# Designing a minibinder against AllR

The target is the bacterial HTH-type transcriptional repressor AllR.

Target sequence: MSKRILSVDKAVSILGCFSQHEELGITDIVNLSGLQKSTVYDLVNTLHLNGMLEQNLKTKKYQLGIKLFEFGCLYGKRNTLKKRAESECLTLAQYYTATVHLATHDSGEVIYIDKYEDPQAKVSYSHIGKRAPMTCTGVGKAMLAFLGTEYLEKYIYSQPFPRETEKSILSKHELEESIKQIKSRGYATDYEEIIPGVHCVAAPIFNIAGNVIASISISCFAQFITLQNEEQIGAVVKQAAHNISRGLT

Starting binder: SPEELVYNLDYPISEAMKKMVEEGKIQVGDVMKVINEDGIPVKYRVSEIYEDEDGKDMIRLERVN

In silico complex, binder last:
Amino acid sequence: MSKRILSVDKAVSILGCFSQHEELGITDIVNLSGLQKSTVYDLVNTLHLNGMLEQNLKTKKYQLGIKLFEFGCLYGKRNTLKKRAESECLTLAQYYTATVHLATHDSGEVIYIDKYEDPQAKVSYSHIGKRAPMTCTGVGKAMLAFLGTEYLEKYIYSQPFPRETEKSILSKHELEESIKQIKSRGYATDYEEIIPGVHCVAAPIFNIAGNVIASISISCFAQFITLQNEEQIGAVVKQAAHNISRGLT
Amino acid sequence: SPEELVYNLDYPISEAMKKMVEEGKIQVGDVMKVINEDGIPVKYRVSEIYEDEDGKDMIRLERVN
């Protein structure tokens, strides 16, 4: 068995401190990481020398470095899903003058991997690389419907359901009813569950093996996605998801 | 050509819209797409942002042909 290298874990933890902060000094990183100052100093210096952190020469504070951008670009360039999804997502965003999300999942959370917005879109609430709850997002529920019981037990039912709004799904029973509906109709809805005044329609994307790997959604003001037009919008989003799925060989 | 009606749509301004109006991101003259009952987006222009008799903030949209 290979052993775990604690200094690598600590370096990754230091990089994680920048998730909520654009710039940090050594003292800030000590406070956020809980590591000893000498350890932080040595690891920050090493990360800086390798281009993972950059230092503002005037303030001496650090920010995420250019090497991380290079790795992210290589990851994105090699990601077949992003490539296959791009034209479908842009078409949806332009057609509805809306925000379109492409998302995947990791360990019971949504990760937004791309966002497509018409310049005139009025609803925007996500950032690429950010995480969101699966139980109260359309993109999350679209994937949960096909991830299976073991995934739900391990990552979803093992923790309290997040309350993002008064409309958020908060129980196993409610979620399982939603999953049953999504399986039957092929799309998920989010009626103000993540943000008041916002409605979303989402559909799952499957790989060639038939496993759900992602989802695509549109988001609009609540007045523009209603029970009256939901089925027609669902059909459009489902078709886009299907076209993306077929493109994944 | 089918007969076309110019629709005025009046909506209460939701919390999400209110923030956009306050920031100047939604204003009179802006064009929006409203999705009709058939799931088809139709262009509307913001014609008025007003307060109704009960003090409720409202947005009026007029169809753009």
């Amino acid at each position: 068995m290979s052993k775990r290298i604690l200094s690598v874990d600590k370096a990754v933890s230091i990089l994680g401190c920048f998730s909520q902060h654009e710039e940090l000094g050594i003292t800030d990183i000590v406070n956020l990481s809980g590591l000893q100052k000498s350890t932080v100093y040595d690891l920050v210096n090493t990360l800086h020398l390798n281009g993972m952190l950059e230092q503002n020469l005037k303030t001496k504070k650090y920010q995420l470095g250019i090497k991380l951008f290079e790795f992210g670009c290589l990851y994105g360039k090699r990601n077949t899903l992003k490539k296959r999804a791009e034209s479908e997502c842009l078409t949806l965003a332009q057609y509805y003058t809306a925000t379109v999300h492409l998302a995947t999942h990791d360990s019971g959370e949504v990760i937004y991997i791309d966002k497509y917005e018409d310049p005139q879109a009025k609803v925007s609430y996500s950032h690429i690389g950010k995480r969101a709850p699966m139980t109260c997002t359309g993109v999350g529920k679209a994937m949960l419907a096909f991830l299976g019981t073991e995934y739900l037990e391990k990552y979803i039912y093992s923790q309290p359901f997040p309350r993002e709004t008064e409309k958020s799904i908060l129980s196993k029973h409610e979620l399982e009813e939603s999953i049953k509906q999504i399986k039957s109709r092929g799309y998920a809805t989010d009626y103000e569950e993540i943000i008041p005044g916002v409605h979303c329609v989402a559909a799952p994307i499957f790989n060639i093996a038939g496993n759900v790997i992602a989802s695509i959604s549109i988001s609009c003001f609540a007045q523009f996605i209603t029970l009256q037009n939901e089925e027609q919008i669902g059909a459009v989003v489902k078709q886009a998801a299907h076209n993306i799925s077929r493109g994944l060989t | 050509s089918p007969e076309e009606l110019v629709y005025n749509l009046d909506y209460p301004i939701s919390e999400a819209m209110k923030k956009m109006v306050e920031e100047g991101k939604i204003q009179v003259g802006d064009v929006m797409k409203v999705i009709n009952e058939d799931g088809i987006p139709v262009k509307y222009r913001v014609s008025e942002i007003y307060e109704d008799e009960d003090g409720k903030d409202m947005i009026r949209l007029e169809r753009v042909n």

The structures and binding effects described here may be plausible, but all are computed, not measured.

## The second strand and its surroundings

What does V34I do to the binder, whose V34 rests against the target's F224? Predicted binding is greatly reduced, and the starting design remains the running best. The mutant has no reliable modelled pose, so its contacts are unknown. Perhaps this site has no room for an extra carbon.

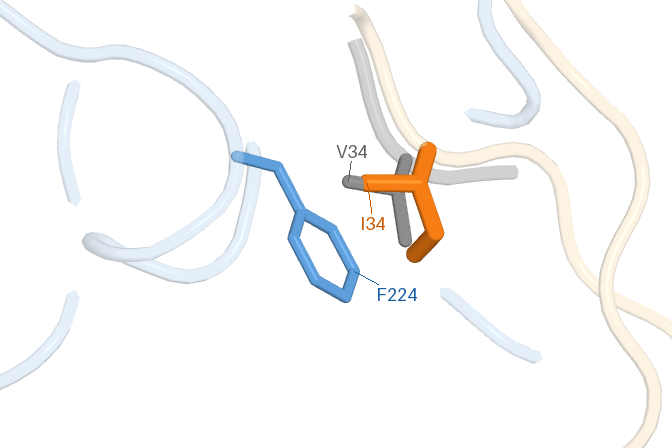
V34I beside F224, with the old side chain gray, the new one orange and target residues blue. Each close-up shows one of several predicted models, with close polar atoms joined by dashes; the description keeps to bonds found in a majority of the models.

How does I35V fare, given that the binder's I35 packs against target Y96, F224, N229 and I233 and forms a backbone hydrogen bond to N229? The mutant is predicted to bind worse. Valine keeps these contacts except F224, while neighboring N36 loses its own backbone bond to N229. The shorter side chain probably underfills this largely hydrophobic patch.

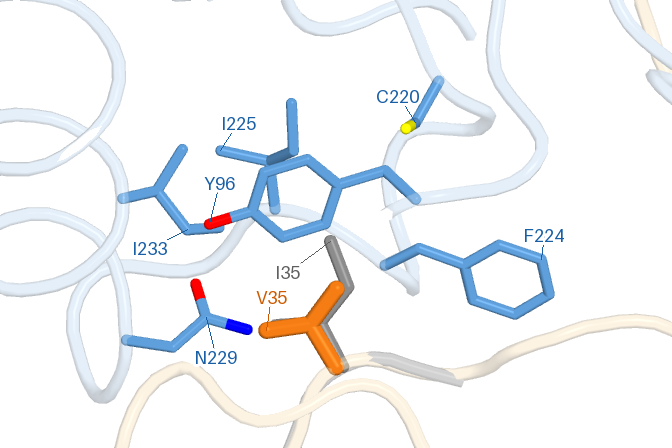
I35V among target Y96, C220, F224, I225, N229 and I233.

What follows from G39P in the binder's third strand, where glycine grazes target Y95, Y96, N229, Q232 and I233? Predicted binding is sharply reduced, and no dependable pose emerges. Proline may restrict a backbone that needs glycine's freedom, or crowd the nearby target surface.

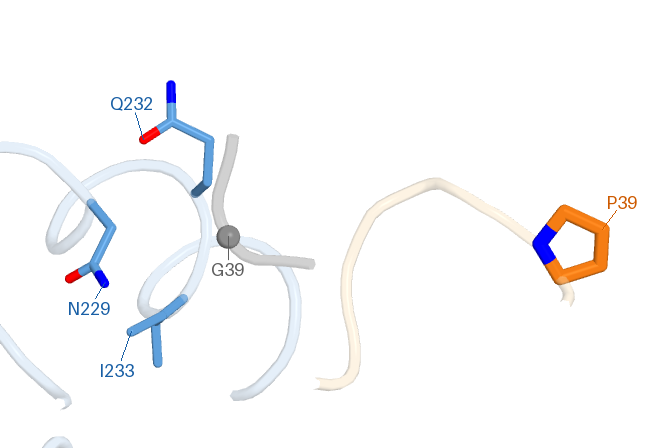
G39P laid onto the earlier design's pose, near target N229, Q232 and I233.

## The loops, the helix and the strand beside them

What happens with S14N, at a binder loop serine that only brushes target G197 and Q223? Predicted binding is improved, and this mutant becomes the running best. Asparagine packs against G197 and hydrogen-bonds to its backbone and to Q223. The longer amide seems to reach partners that serine cannot.

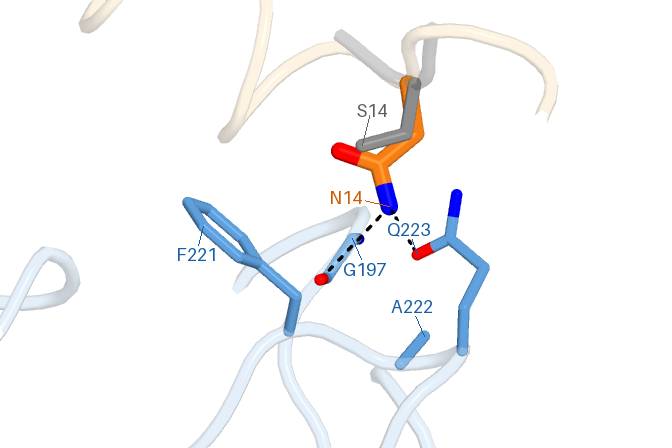
S14N near target G197, F221, A222 and Q223.

With N14 in place, what does I35V do, when I35 still touches target Y96, F224, N229 and I233? Once again, the mutant is predicted to bind worse. The same F224 contact and the bond from binder N36 to target N229 disappear, supporting the idea that isoleucine's extra reach matters.

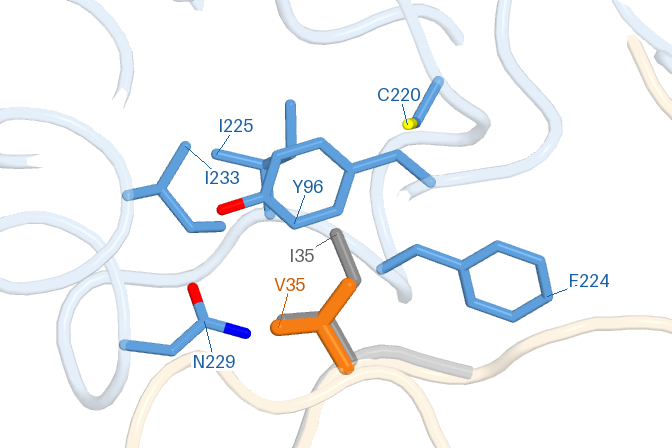
I35V with target Y96, C220, F224, I225, N229 and I233.

Does D38S matter, in a binder loop where aspartate skims the target's Q232? Predicted binding is essentially unchanged, so D38 stays. Serine makes the same glancing contact, suggesting that the negative charge contributes little.

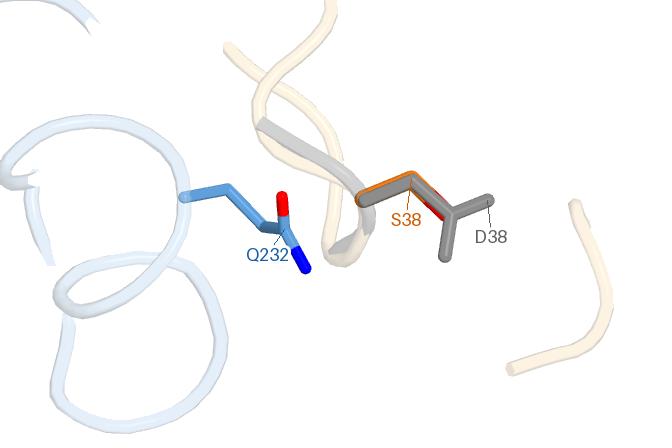
D38S next to target Q232.

What about K33Q, where the binder's lysine lies against target Y96 and T97 and hydrogen-bonds to T97 and the backbone of Q94 and Y95? This substitution reduces predicted binding. Glutamine retains the Y95 and T97 interactions but loses those with Q94 and Y96, although binder M32 gains contact with target F221. Lysine's long chain and charged tip probably serve this cluster of oxygen atoms better.

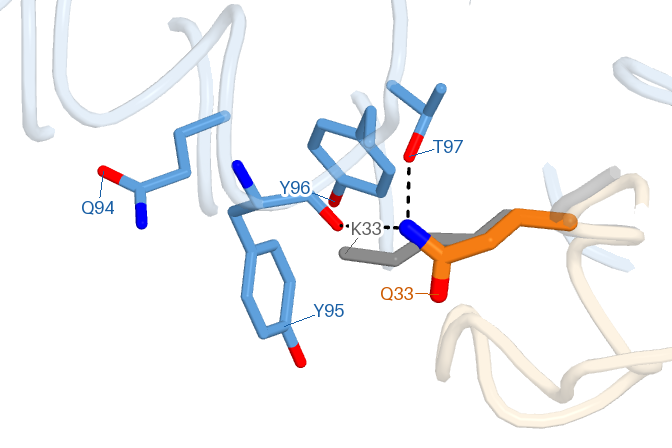
K33Q alongside target Q94, Y95, Y96 and T97.

How does the binder's helix respond to M20A, where methionine presses against the target's K122? The mutant is predicted to bind better and takes over as the running best. Alanine makes only light contact with target K122 and F221. No strong new interaction explains the gain, though removing bulk may let the helix settle more comfortably.

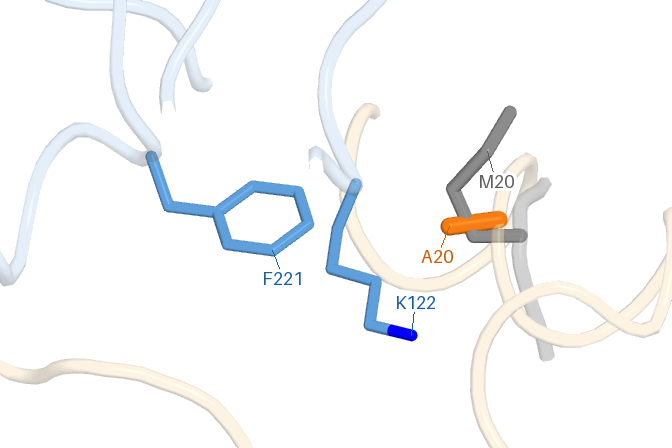
M20A near target K122 and F221.

What comes of P12E, at a binder loop proline whose backbone hydrogen-bonds to target Q223? Predicted binding is improved, and E12 joins N14 and A20 in the running best. Glutamate gives up that bond and merely grazes target E192 and G197. Binder Y7 replaces Y11 against target Q223 and F224, binder I13 meets A222, and N14 loses its bond to G197. The benefit probably comes from this rearrangement more than from glutamate's own contacts.

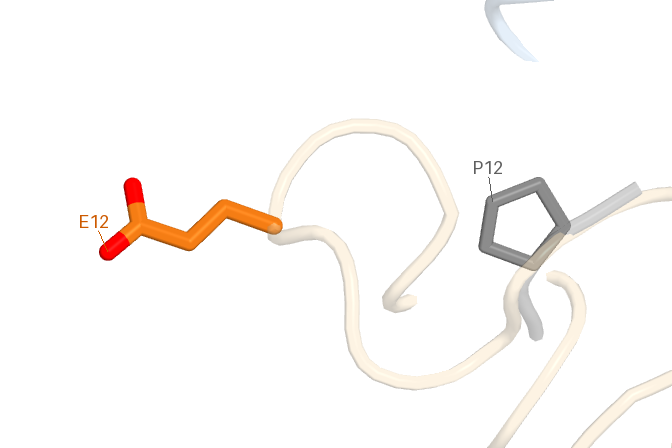
P12E, with the old binder laid onto the new pose and no target residue close enough to draw.

## The strands facing the aromatic residues

What is the effect of P41Y in the binder's third strand, where proline nestles against target Y95 and Y96? The mutant is predicted to bind far worse. Tyrosine touches only Y95, and binder N36 loses its backbone bond to target N229. The large ring may fit poorly where compact proline sat.

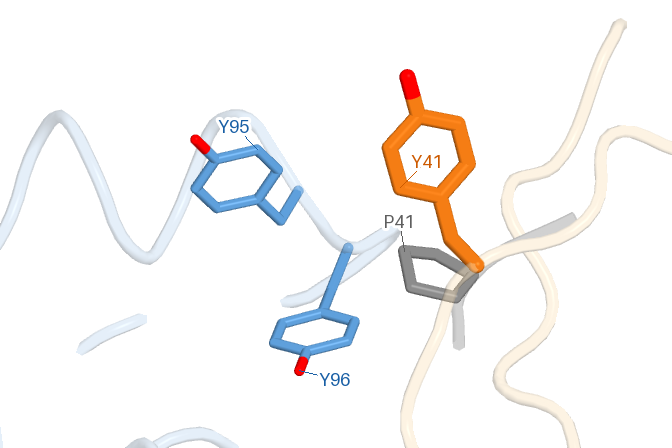
P41Y beside target Y95 and Y96.

How does V34L compare with the binder's valine, which contacts target F224? Predicted binding is greatly reduced. Leucine still touches F224, but binder M32 loses that contact, and the hydrogen bonds from binder K33 to T97 and I35 to N229 vanish. Binder N14 and M17 gain contacts with target Q223, and M32 with K122. As with isoleucine, extra bulk may unseat the strand.

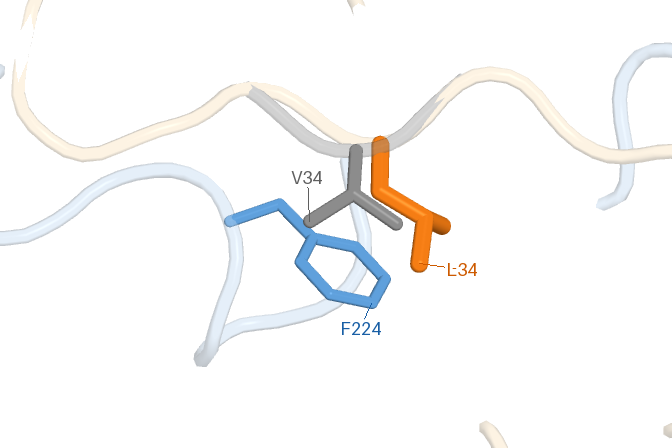
V34L against target F224.

What if P41R replaces the binder proline lying against target Y95 and Y96? Much worse binding is predicted. Arginine contacts Y95 alone. Binder G39 gains a backbone bond to Y96, but K33 loses its bond to Y95, and binder I26 and D30 both leave target K122. A long, flexible side chain seems unable to reproduce proline's fit.

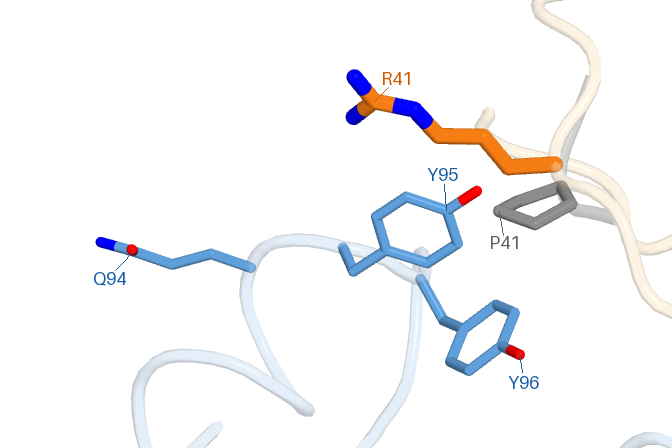
P41R near target Q94, Y95 and Y96.

What does M32K do in the binder's second strand, where methionine spans target F221 and F224? Predicted binding is sharply reduced. Lysine leaves both rings, hydrogen-bonds to the backbone of target Q120 and sits near the positive K122. Binder K25 and I35 gain packing, but I26 loses target K122 and K33 its bond to T97. Lost hydrophobic contact and charge repulsion are the likely costs.

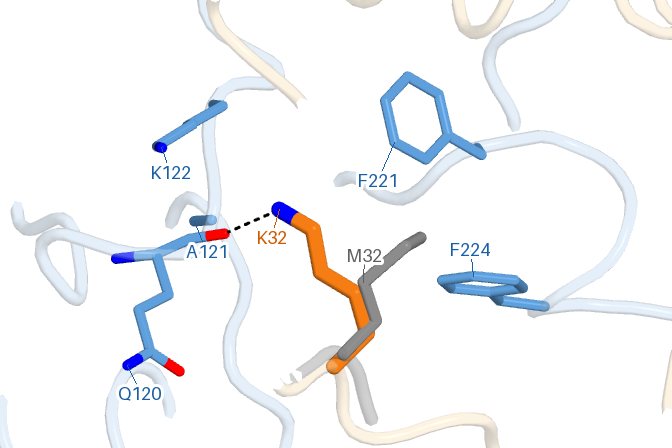
M32K among target Q120, A121, K122, F221 and F224.

## The loop before the helix and the third strand

How does E12Y play out, given that the binder's glutamate only skims target E192 and G197? The mutant is predicted to bind worse. The arrangement seen with proline returns: position 12 bonds through its backbone to target Q223, Y11 replaces Y7, N14 regains G197, and I13 leaves A222. This supports the inference that glutamate helps by favoring the other arrangement.

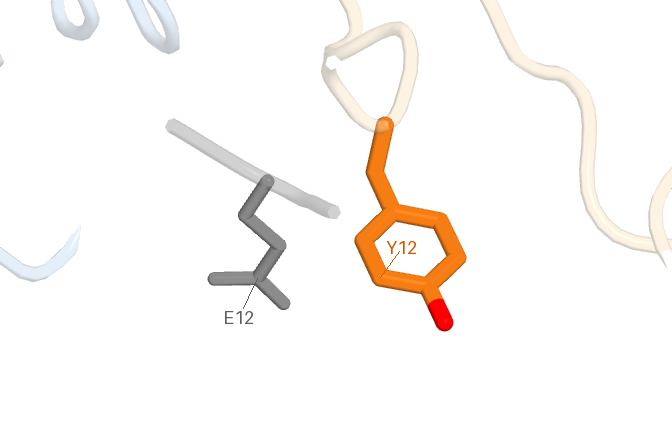
E12Y, with the old binder laid onto the new pose and no target residue within drawing range.

What about P41V, another substitution for the binder proline touching target Y95 and Y96? Predicted binding is greatly reduced. Valine keeps both contacts, but binder Y7 and I13 give way to Y11 and the E12 backbone around target Q223. Local packing cannot explain this result. Since tyrosine, arginine and valine all fare badly, proline's backbone constraint may matter as much as its shape.

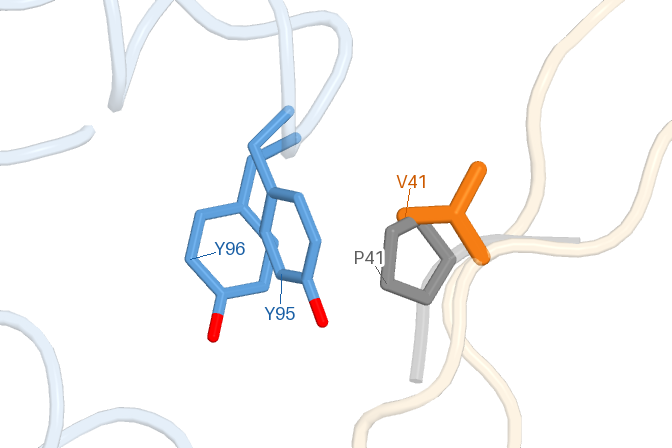
P41V against target Y95 and Y96.

## Polar residues around Q223 and K122

Does N14A make a difference, now that the binder's asparagine only brushes target Q223? Predicted binding is about the same, and N14 stays. Alanine makes a similarly faint contact. Asparagine's earlier advantage appears to have depended on the arrangement before P12E.

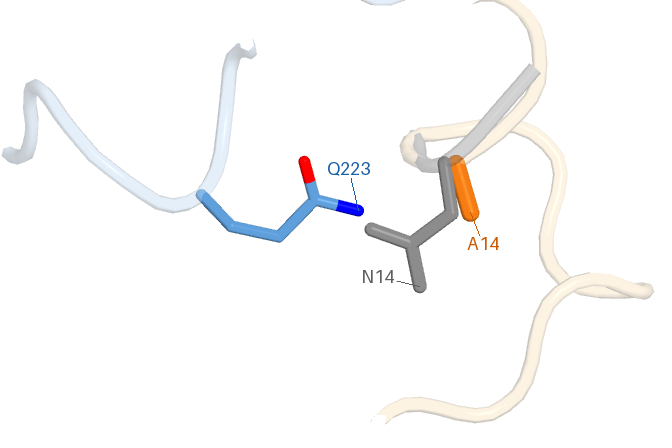
N14A near target Q223.

What happens with D30S in the binder's second strand, where aspartate forms a salt bridge with target K122? The mutant is predicted to bind about as well, and D30 is retained. Serine has no lasting target contact, binder M32 leaves F221, and N14 gains a bond to Q223. The salt bridge may be worth little, or the new bond may compensate.

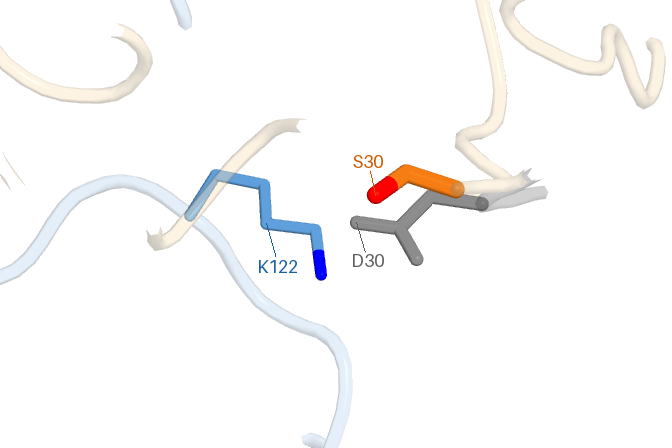
D30S beside target K122.

And K25R, at a binder loop lysine whose backbone hydrogen-bonds to target K122? Predicted binding is effectively unchanged, so the running best keeps K25. Arginine preserves that bond and adds one to the K122 backbone, while binder N14 bonds to target Q223. These additions may simply replace bonds to water.

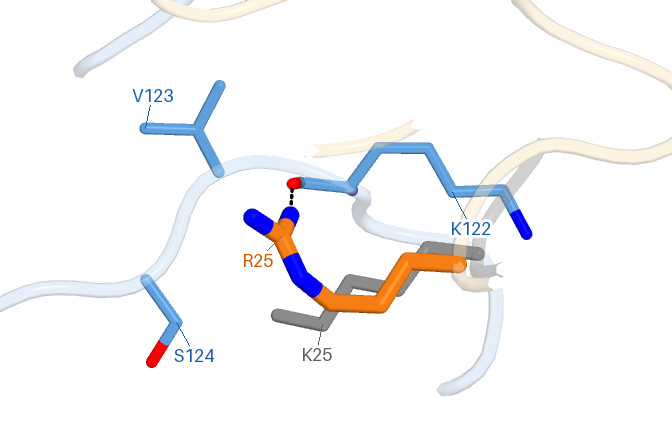
K25R near target K122, V123 and S124.

## The whole interface

The overall best design carries S14N, M20A and P12E. It has a confidently modelled interface and is predicted to bind far better than the starting design.

Final binder: SPEELVYNLDYEINEAMKKAVEEGKIQVGDVMKVINEDGIPVKYRVSEIYEDEDGKDMIRLERVN

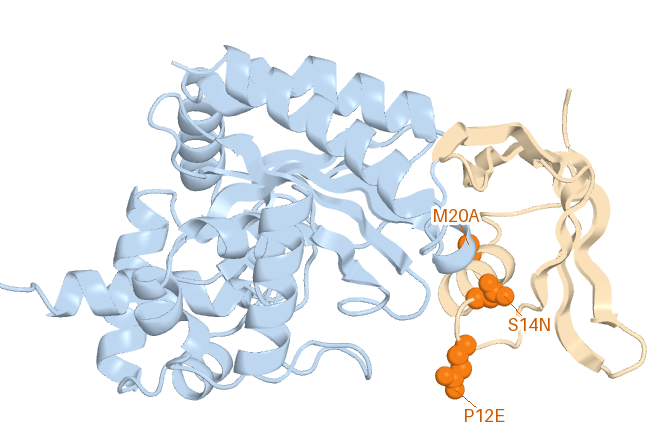
The final complex, with the target pale blue, the binder pale orange and side chains that differ from the start as orange spheres.

The predictions favor a close hydrophobic fit over the target's F221, F224 and Y96. On the binder, that means methionine at 32, valine at 34 and isoleucine at 35, supported by A16, M17 and I26. Lysine at 33 and the backbone of 35 and 36 add hydrogen bonds to the target's Q94–T97 stretch and N229.

They also favor proline at binder position 41, glycine at 39, a small side chain at 20, and glutamate at 12, which accompanies Y7 and I13 packing around target Q223. In the later designs, positions 14, 25, 30 and 38 tolerate the substitutions tried. The changes to avoid are extra bulk at 34, shorter side chains at 33 or 35, positive charge at 32, tyrosine at 12, proline at 39 and replacement of P41.